# A helical minibinder on the C-terminal surface of RimM

The binder covered a surface of ribosome maturation factor RimM, from a Flavobacteriales bacterium, made of hydrophobic strand residues, acidic and polar edges, and a proline-rich loop running into a short C-terminal helix.

Target sequence: MDLSQLHHLGRLGKPWGHRGELVFHLGDTELEEVLELGVLFAELDGLRVPFHVSHLREHPRVGAVVKFEDIDDPQSGSFLVNCEVYAPPGHIPPELEQQEDEENLNPEDLIGMLVLDENYGELGEITGTEGTEAHPVMVVRKGEQEILIPMVDDMITGIDFDTGHLVVRTPPGLVDLYRSM

Starting binder, 75 residues: MSEEERAYRAALAEMEEYKELAERRFNLTPEQRRRLETVLRNLLAIMGPEAFIDYLRFLLEKVRREGFEEEEEGQ

Backbone model:
């Protein structure tokens, strides 16, 4: 697992209270993204080191606080102050999940995005949508080739509006069929 | 007959119609025909019968429209 590719969550702040809690500055990260994580990676001397989470909670004045296992007083946690914090391997950030979680993803909002297939690489740009309202079809073009990809939730594995990329895992053989052999 | 069974039967009928049109329109070899059938069965398994039918009807309409335009230009 390549630990240099972990998703950034925030930064640890000063000790909070007497039992080893630390302020956890989330910035733009949503609290709900981190509440169920049992492990967080802290960057120490250029290495990303895992720590088991005992609990993480919201606090009205400081935002969030986190307690790590085996860090039971302020002195014991002082080495973590100002460390950057990352999600464990395999975590999918909400900005990539955000479109899968929305009940009414509008296919026209995807027009112009570059479609990347996990197995076949770049498939092309979405130039339009077809099909029915209930079962839309993406029209994906790369040069003279056209691939007609049904929009099903299991196929879309990621959406990145900042880079304009839609990540998919198409059904076996579909892309090969259109590339015609 | 249950509604699910009826939907699956309709999906299989739609699949056969598309296979026949595709064979004629694209002059498929026997191996290409087998490959097409495998892909279509995988799609039905993944999408379910209702989504699969909608997808195939869209494909059928697109192929027929292109064929109609080709025949008119030949006159």
């Amino acid at each position: 697992m390549d630990l240099s590719q972990l998703h950034h969550l925030g930064r640890l702040g000063k000790p909070w209270g007497h039992r080893g809690e630390l302020v956890f500055h989330l910035g733009d990260t949503e609290l709900e993204e981190v509440l169920e994580l049992g492990v967080l990676f802290a960057e120490l001397d250029g290495l990303r080191v895992p720590f088991h989470v005992s609990h993480l909670r919201e606090h009205p004045r400081v935002g969030a606080v986190v307690k790590f296992e085996d860090i039971d007083d302020p002195q014991s946690g002082s080495f973590l102050v100002n460390c950057e914090v990352y999600a464990p391997p395999g975590h999918i950030p909400p900005e990539l999940e955000q479109q899968e979680d929305e009940e009414n993803l509008n296919p026209e909002d995807l027009i112009g995005m570059l479609v990347l297939d996990e197995n076949y690489g770049e498939l092309g740009e979405i130039t339009g949508t077809e099909g029915t309202e209930a079962h839309p079809v993406m029209v994906v073009r790369k040069g003279e080739q056209e691939i007609l990809i049904p929009m099903v939730d299991d196929m879309i594995t990621g959406i990145d509006f900042d880079t304009g990329h839609l990540v998919v895992r198409t059904p076996p053989g579909l892309v090969d069929l259109y590339r015609s052999m | 007959m249950s509604e699910e069974e009826r939907a699956y039967r309709a999906a299989l009928a739609e699949m056969e119609e598309y296979k026949e049109l595709a064979e004629r329109r694209f002059n498929l070899t026997p191996e290409q025909r087998r490959r097409l059938e495998t892909v279509l069965r995988n799609l039905l398994a993944i999408m379910g019968p209702e989504a699969f039918i909608d997808y195939l009807r869209f494909l059928l309409e697109k192929v027929r429209r292109e064929g109609f335009e080709e025949e008119e230009e030949g006159q």

Binder helix 2 lay along the target's P171, G173, L174 and L177, while helix 3 crossed V137, L148 and P150. All structures here were computed, and every change in binding is a prediction rather than a measurement. Each variant was built on, and compared with, the best design so far, the incumbent. Swaps always refer to binder residues.

## Helices 2 and 3 around target L148 and P171

The helix 3 variant E50D/F58M/L59M underperformed in silico. Position 50 only grazed the target's H135 either way. F58 had rested on target E130, V137 and L148, and methionine kept V137 and L148 but lost E130. M59 left L148 for target Y178. Flexible methionines may have fitted the strands less well, though no swap was isolated.

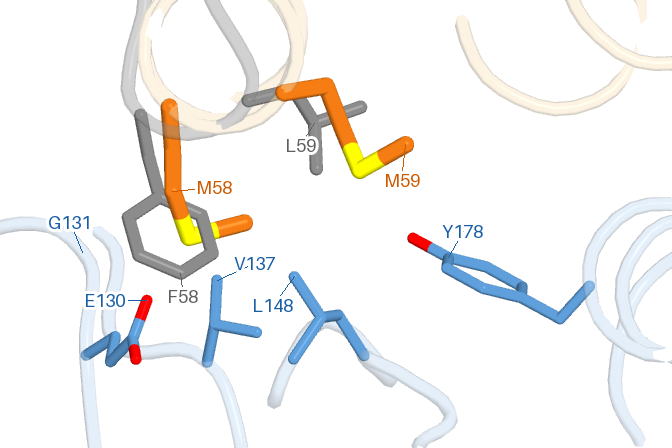
F58M and L59M near target E130, V137, L148 and Y178, with old side chains gray, new ones orange and target residues blue. Throughout, dashed lines are the polar contacts of just the one model drawn; the text goes by what most predictions agree on, which may be fewer bonds.

L43S/F58I, spanning helices 2 and 3, also underperformed the incumbent. Serine barely reached the target's P171, against which leucine had packed. I58 held target E130 and V137 but not L148, and binder D54 lost its packing on target T132. Shrinking a hydrophobic contact to a small polar group plausibly contributed.

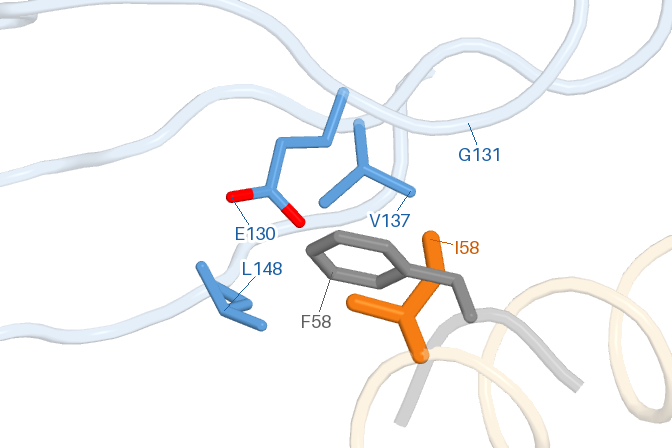
F58I beside target E130, G131, V137 and L148.

On its own, L59F in helix 3 underperformed in silico. The ring gave up leucine's contact with target L148 and lay against Y178 and M181. Methionine had drifted similarly, suggesting that leucine's shape was better for reaching the strand.

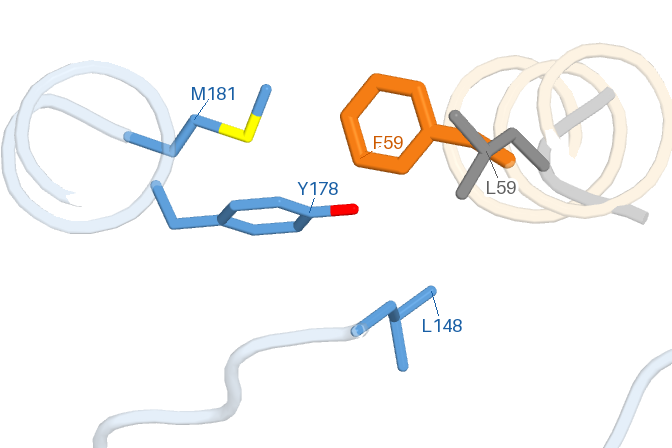
L59F with target L148, Y178 and M181.

L43W/F58E/K62R underperformed by a wide margin. No reliable complex was predicted, so the new contacts could not be read. Tryptophan added bulk where leucine had met target P171, glutamate brought like charge toward target E130, and arginine replaced the helix 3 lysine paired with target E146. Crowding or repulsion could have been responsible.

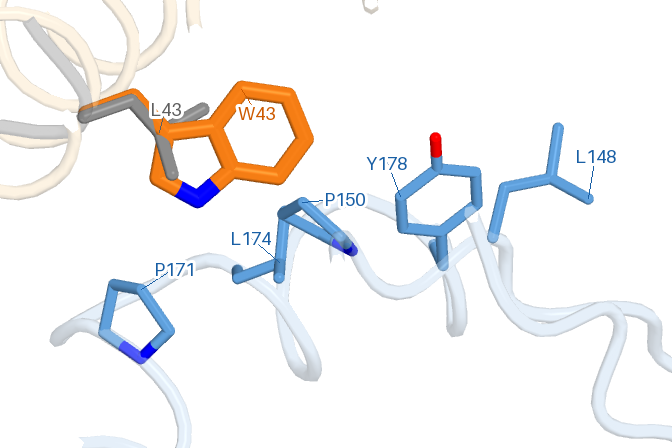
L43W near target P150, P171 and L174, with the variant laid onto the earlier design's pose.

The helix 2 pair V39A/L43K likewise underperformed badly, and the model could not place it with confidence. V39 had nestled against target G173, L174 and L177, with L43 on P171. Trimming one and charging the other probably undermined this nonpolar patch.

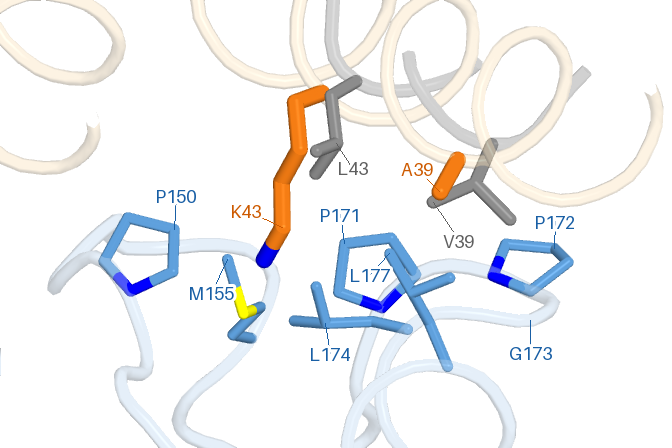
V39A and L43K near target P171, G173, L174 and L177, with the variant superposed on the earlier design's pose.

## The proline-rich loop and the interface rim

I46R, in helix 2, underperformed in silico. Arginine kept isoleucine's contact with target P171 and added a hydrogen bond to the backbone of R169, but the binder shifted. An exposed hydrogen bond competes with water, and this one may not have paid for the rearrangement.

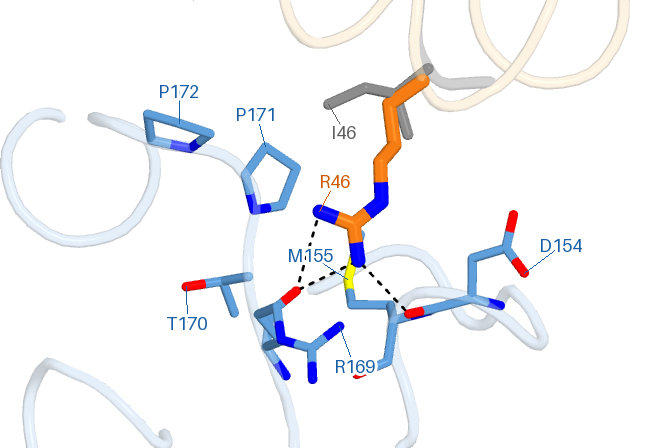
I46R alongside target R169, T170, P171 and P172.

With R35M, earlier in helix 2, the design performed on a par with the incumbent. Arginine had no steady partner, whereas methionine leaned on target D176 and L177, and the pose moved. The added packing brought no clear predicted benefit, and the swap was not kept.

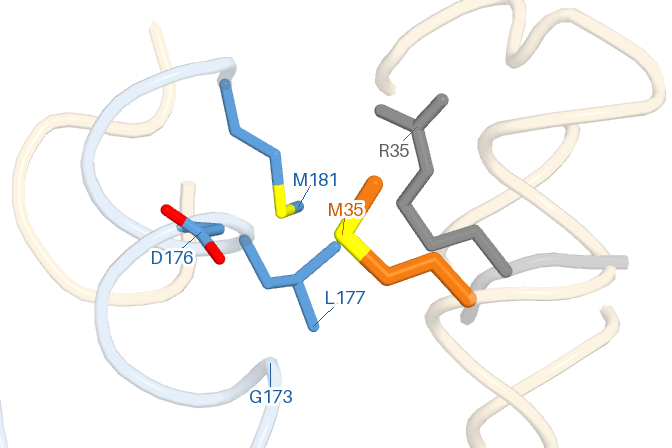
R35M next to target G173, D176 and L177.

A51S underperformed in silico. This helix 3 alanine packed against the target's H135, and serine preserved that contact while adding a hydrogen bond. The contacts did not explain the loss, although desolvating a hydroxyl and serine's weaker helix propensity are possible costs.

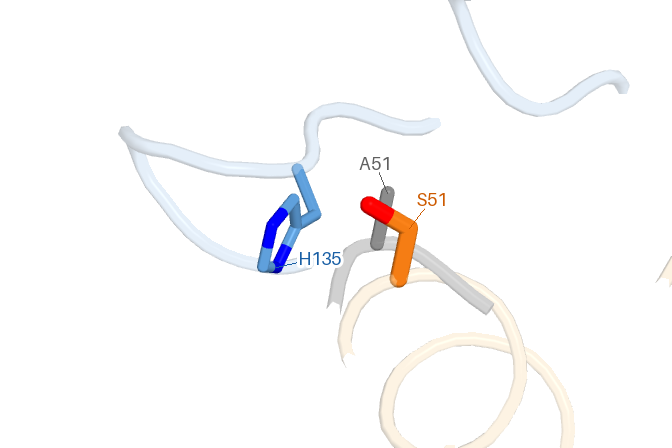
A51S facing target H135.

R35E/I46V came out roughly level and was not adopted. Position 35 lacked a stable target contact with either charge, and valine still covered target P171, while binder L43 picked up L174. A slightly smaller branched side chain seemed sufficient at 46.

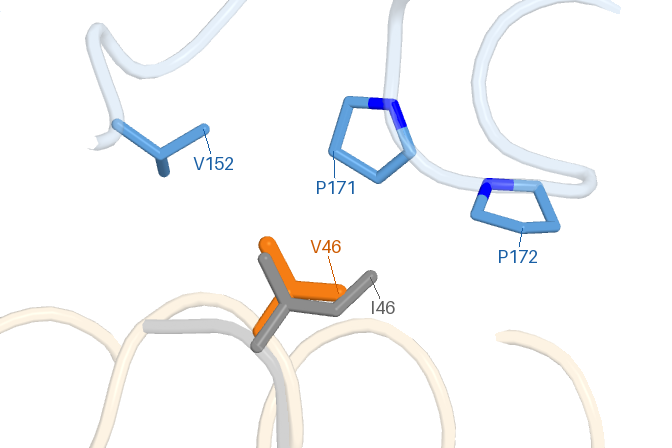
I46V near target V152, P171 and P172.

Enlarging two helix 2 residues, V39F/I46W, gave a variant that underperformed. F39 touched the same target residues as valine, G173, L174 and L177, while W46 spread beyond P171 to V152, R169 and P172. Coverage grew, but one or both rings may have been too bulky to sit snugly.

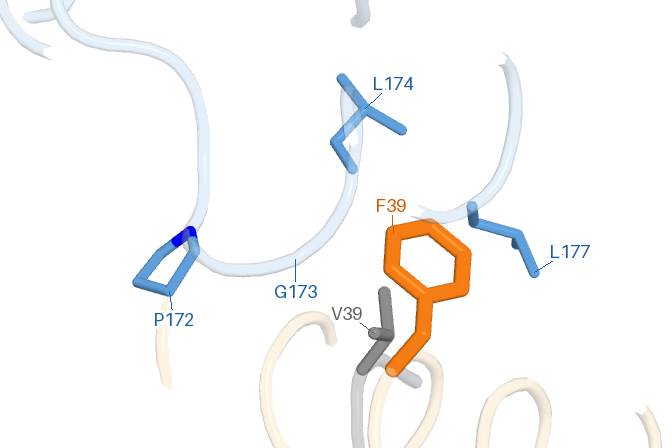
V39F against target P172, G173, L174 and L177.

## Helix 3 across the strands

F58V outperformed in silico and became the incumbent. Valine touched only target E130, relinquishing the ring's contacts with V137 and L148, while binder Y55 gained packing on L148. That gain had also appeared in underperforming variants, so it was not a sufficient explanation. Perhaps a compact side chain let the helix settle more comfortably.

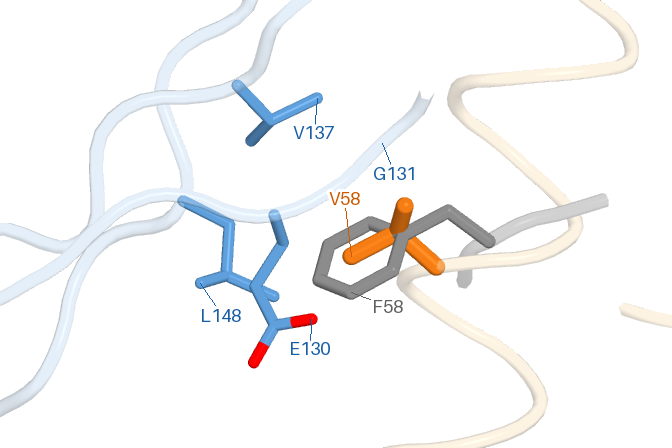
F58V over target E130, G131, V137 and L148.

Built on that design, L28M/K62R/G67I outperformed it and was carried forward. Lysine had packed on target L148 and formed a salt bridge with E146. Arginine retained both and also paired with E130, as its broad guanidinium group allows. Loop residue 28 still only brushed target M181, and position 67 in helix 3 had no steady target contact. R62 was the likeliest contributor, but was not tested alone.

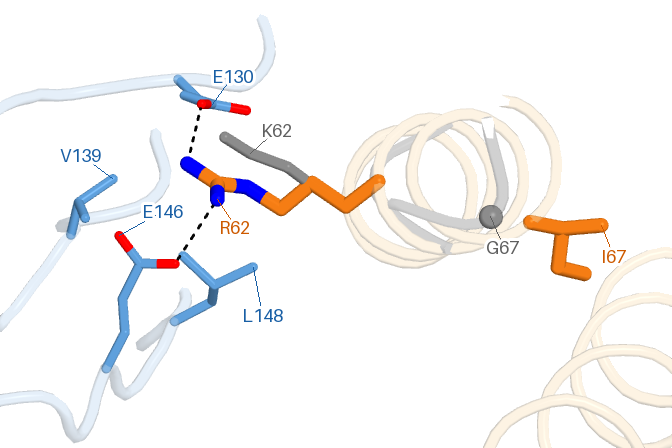
K62R and G67I with target E130, V139, E146 and L148, the old binder laid onto the new pose.

Y55F/V58I, both in helix 3, underperformed severely. The tyrosine hydroxyl had hydrogen-bonded to target Y178 and the backbone of L148. Phenylalanine still packed on V137, L148 and P150, and added L174, but could make neither bond. I58 reached beyond E130 to V137, and binder D54 lost its packing on T132. The missing hydroxyl was a strong suspect, though the extra bulk at 58 may also have mattered.

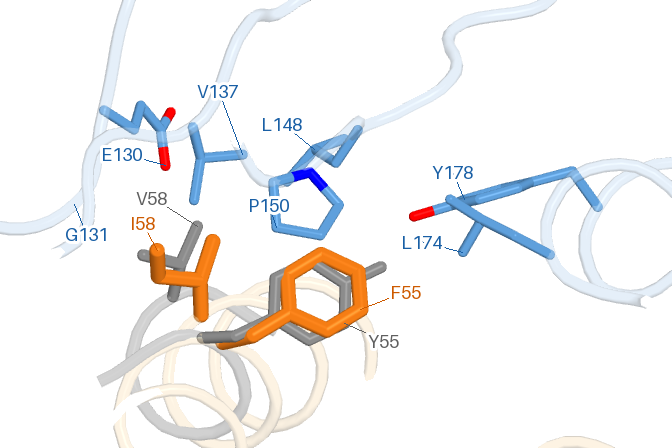
Y55F and V58I among target E130, V137, L148, P150, L174 and Y178.

## The target's C-terminal helix and the central patch

Y18E/R35L underperformed the incumbent. In helix 1, Y18 had skimmed target M181, and glutamate made no lasting contact. R35 had been just touching target S180, whereas leucine packed on D176 and L177. Since the interface gained packing, the cost may have come from losing an aromatic residue within the binder's own fold.

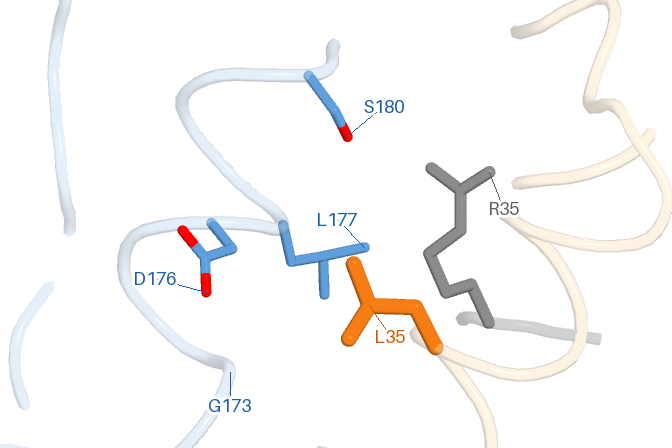
R35L near target G173, D176, L177 and S180.

L36F/L43F/L59Y underperformed drastically, yielding no trustworthy docked structure. The leucines had met target L177 and P171 from helix 2, and L148 from helix 3. Replacing all three with rings probably overfilled the interface, though their separate effects were unresolved.

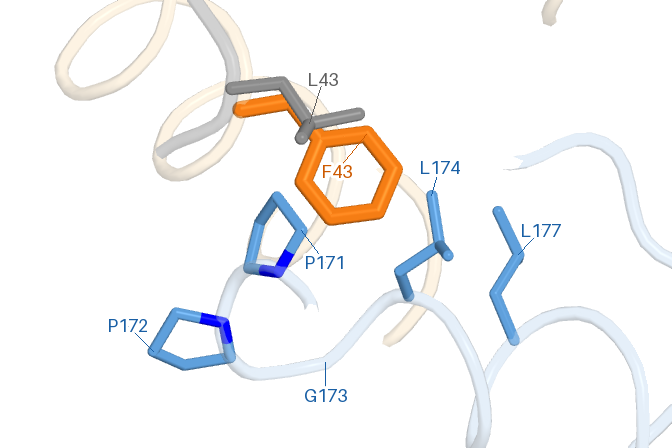
L43F near target P171, L174 and L177, with the variant laid onto the earlier design's pose.

F26Y/R35L outperformed in silico and took over as incumbent. Y26, in helix 1, kept phenylalanine's contact with target M181, and L35 again lay on D176 and L177. Binder M28 now packed on M181, Q32 hydrogen-bonded to the backbone of S180, and V39 regained L174. The binder thus enclosed the target's tail more fully. Because R35L had also appeared in an underperforming pair, neither swap could take sole credit.

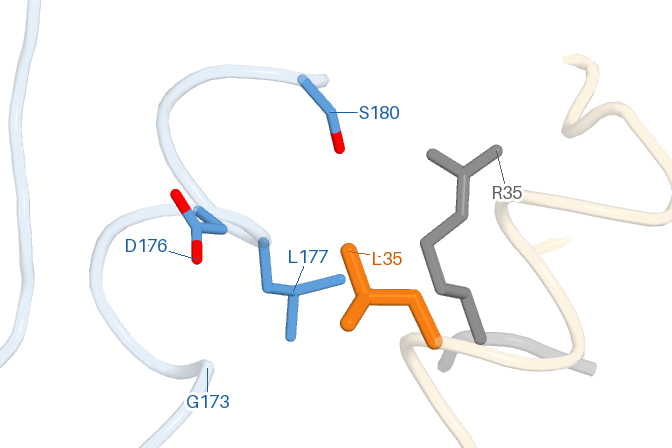
R35L alongside target D176, L177 and S180.

V39I/Y55I underperformed that design by a long way. I39 retained valine's partners on helix 2's patch of the target. I55 touched target H135, V137 and P150 but lost L148 and both tyrosine hydrogen bonds. Binder M28 and I46 also came away from M181 and P171, respectively. As with phenylalanine, hydrophobic contact apparently could not replace the hydroxyl.

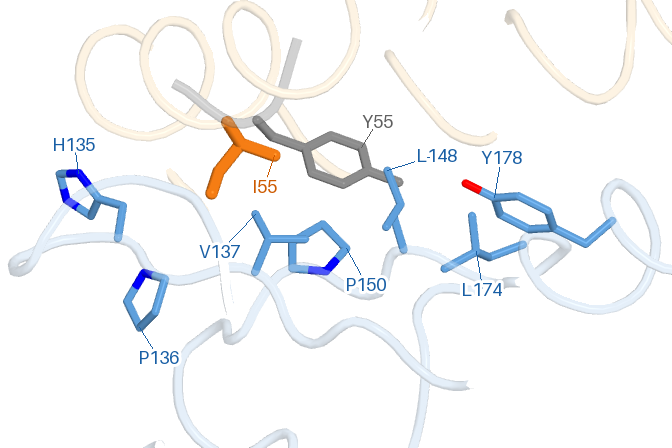
Y55I amid target H135, V137, L148, P150 and Y178.

Y18H/V58I underperformed heavily in silico. Histidine lost tyrosine's light touch on target M181, and binder M28 lost its packing there. I58 extended from target E130 onto G131 and V137. This might reflect crowding at 58, disturbance of helix 1, or both, and it showed that a variant carrying V58I could fall sharply with Y55 intact.

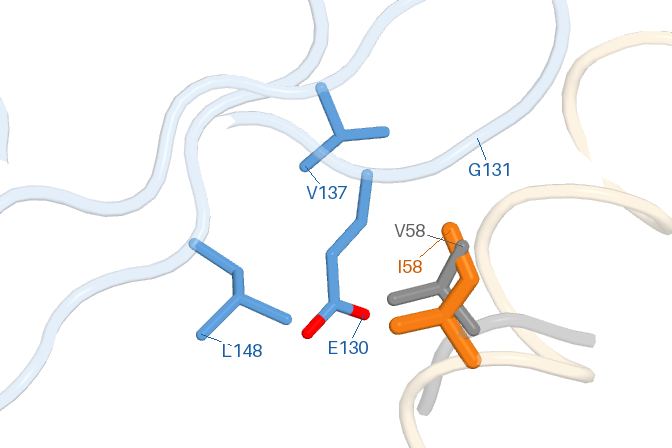
V58I above target E130, G131, V137 and L148.

## The assembled interface

The best design carried F26Y/L28M/R35L/F58V/K62R/G67I. It far outperformed the start in silico, with a confidently predicted interface.

Final sequence: MSEEERAYRAALAEMEEYKELAERRYNMTPEQRRLLETVLRNLLAIMGPEAFIDYLRVLLERVRREIFEEEEEGQ

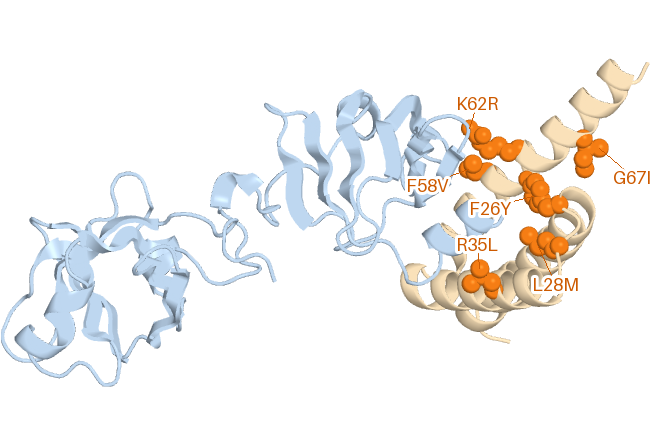
The final complex, target pale blue and binder pale orange, with side chains that differ from the start as orange spheres.

On helix 3, the predictions favored tyrosine at 55, packing on target V137, L148 and P150 while hydrogen-bonding to Y178 and the L148 backbone. Around it they favored a small valine at 58, leucine at 59 on L148, and arginine at 62 between target E130 and E146. Alanine at 51 and D54 met the polar edge at target H135, with D54 also bonding to T132.

Along helix 2, the modelled preference was for moderate aliphatic side chains: L35, L36 and V39 on the target's C-terminal helix, L43 and I46 on P171, and M47 on P150 and V152. Binder Y26, M28 and Q32 closed around target S180 and M181.

The predictions argued against aromatic enlargement of those aliphatic positions, polar or charged replacements at 43 and 46, anything larger than valine at 58, and replacing Y55 or Y18, although much of that evidence came from combined swaps. Close fit appeared to count for more than additional contacts.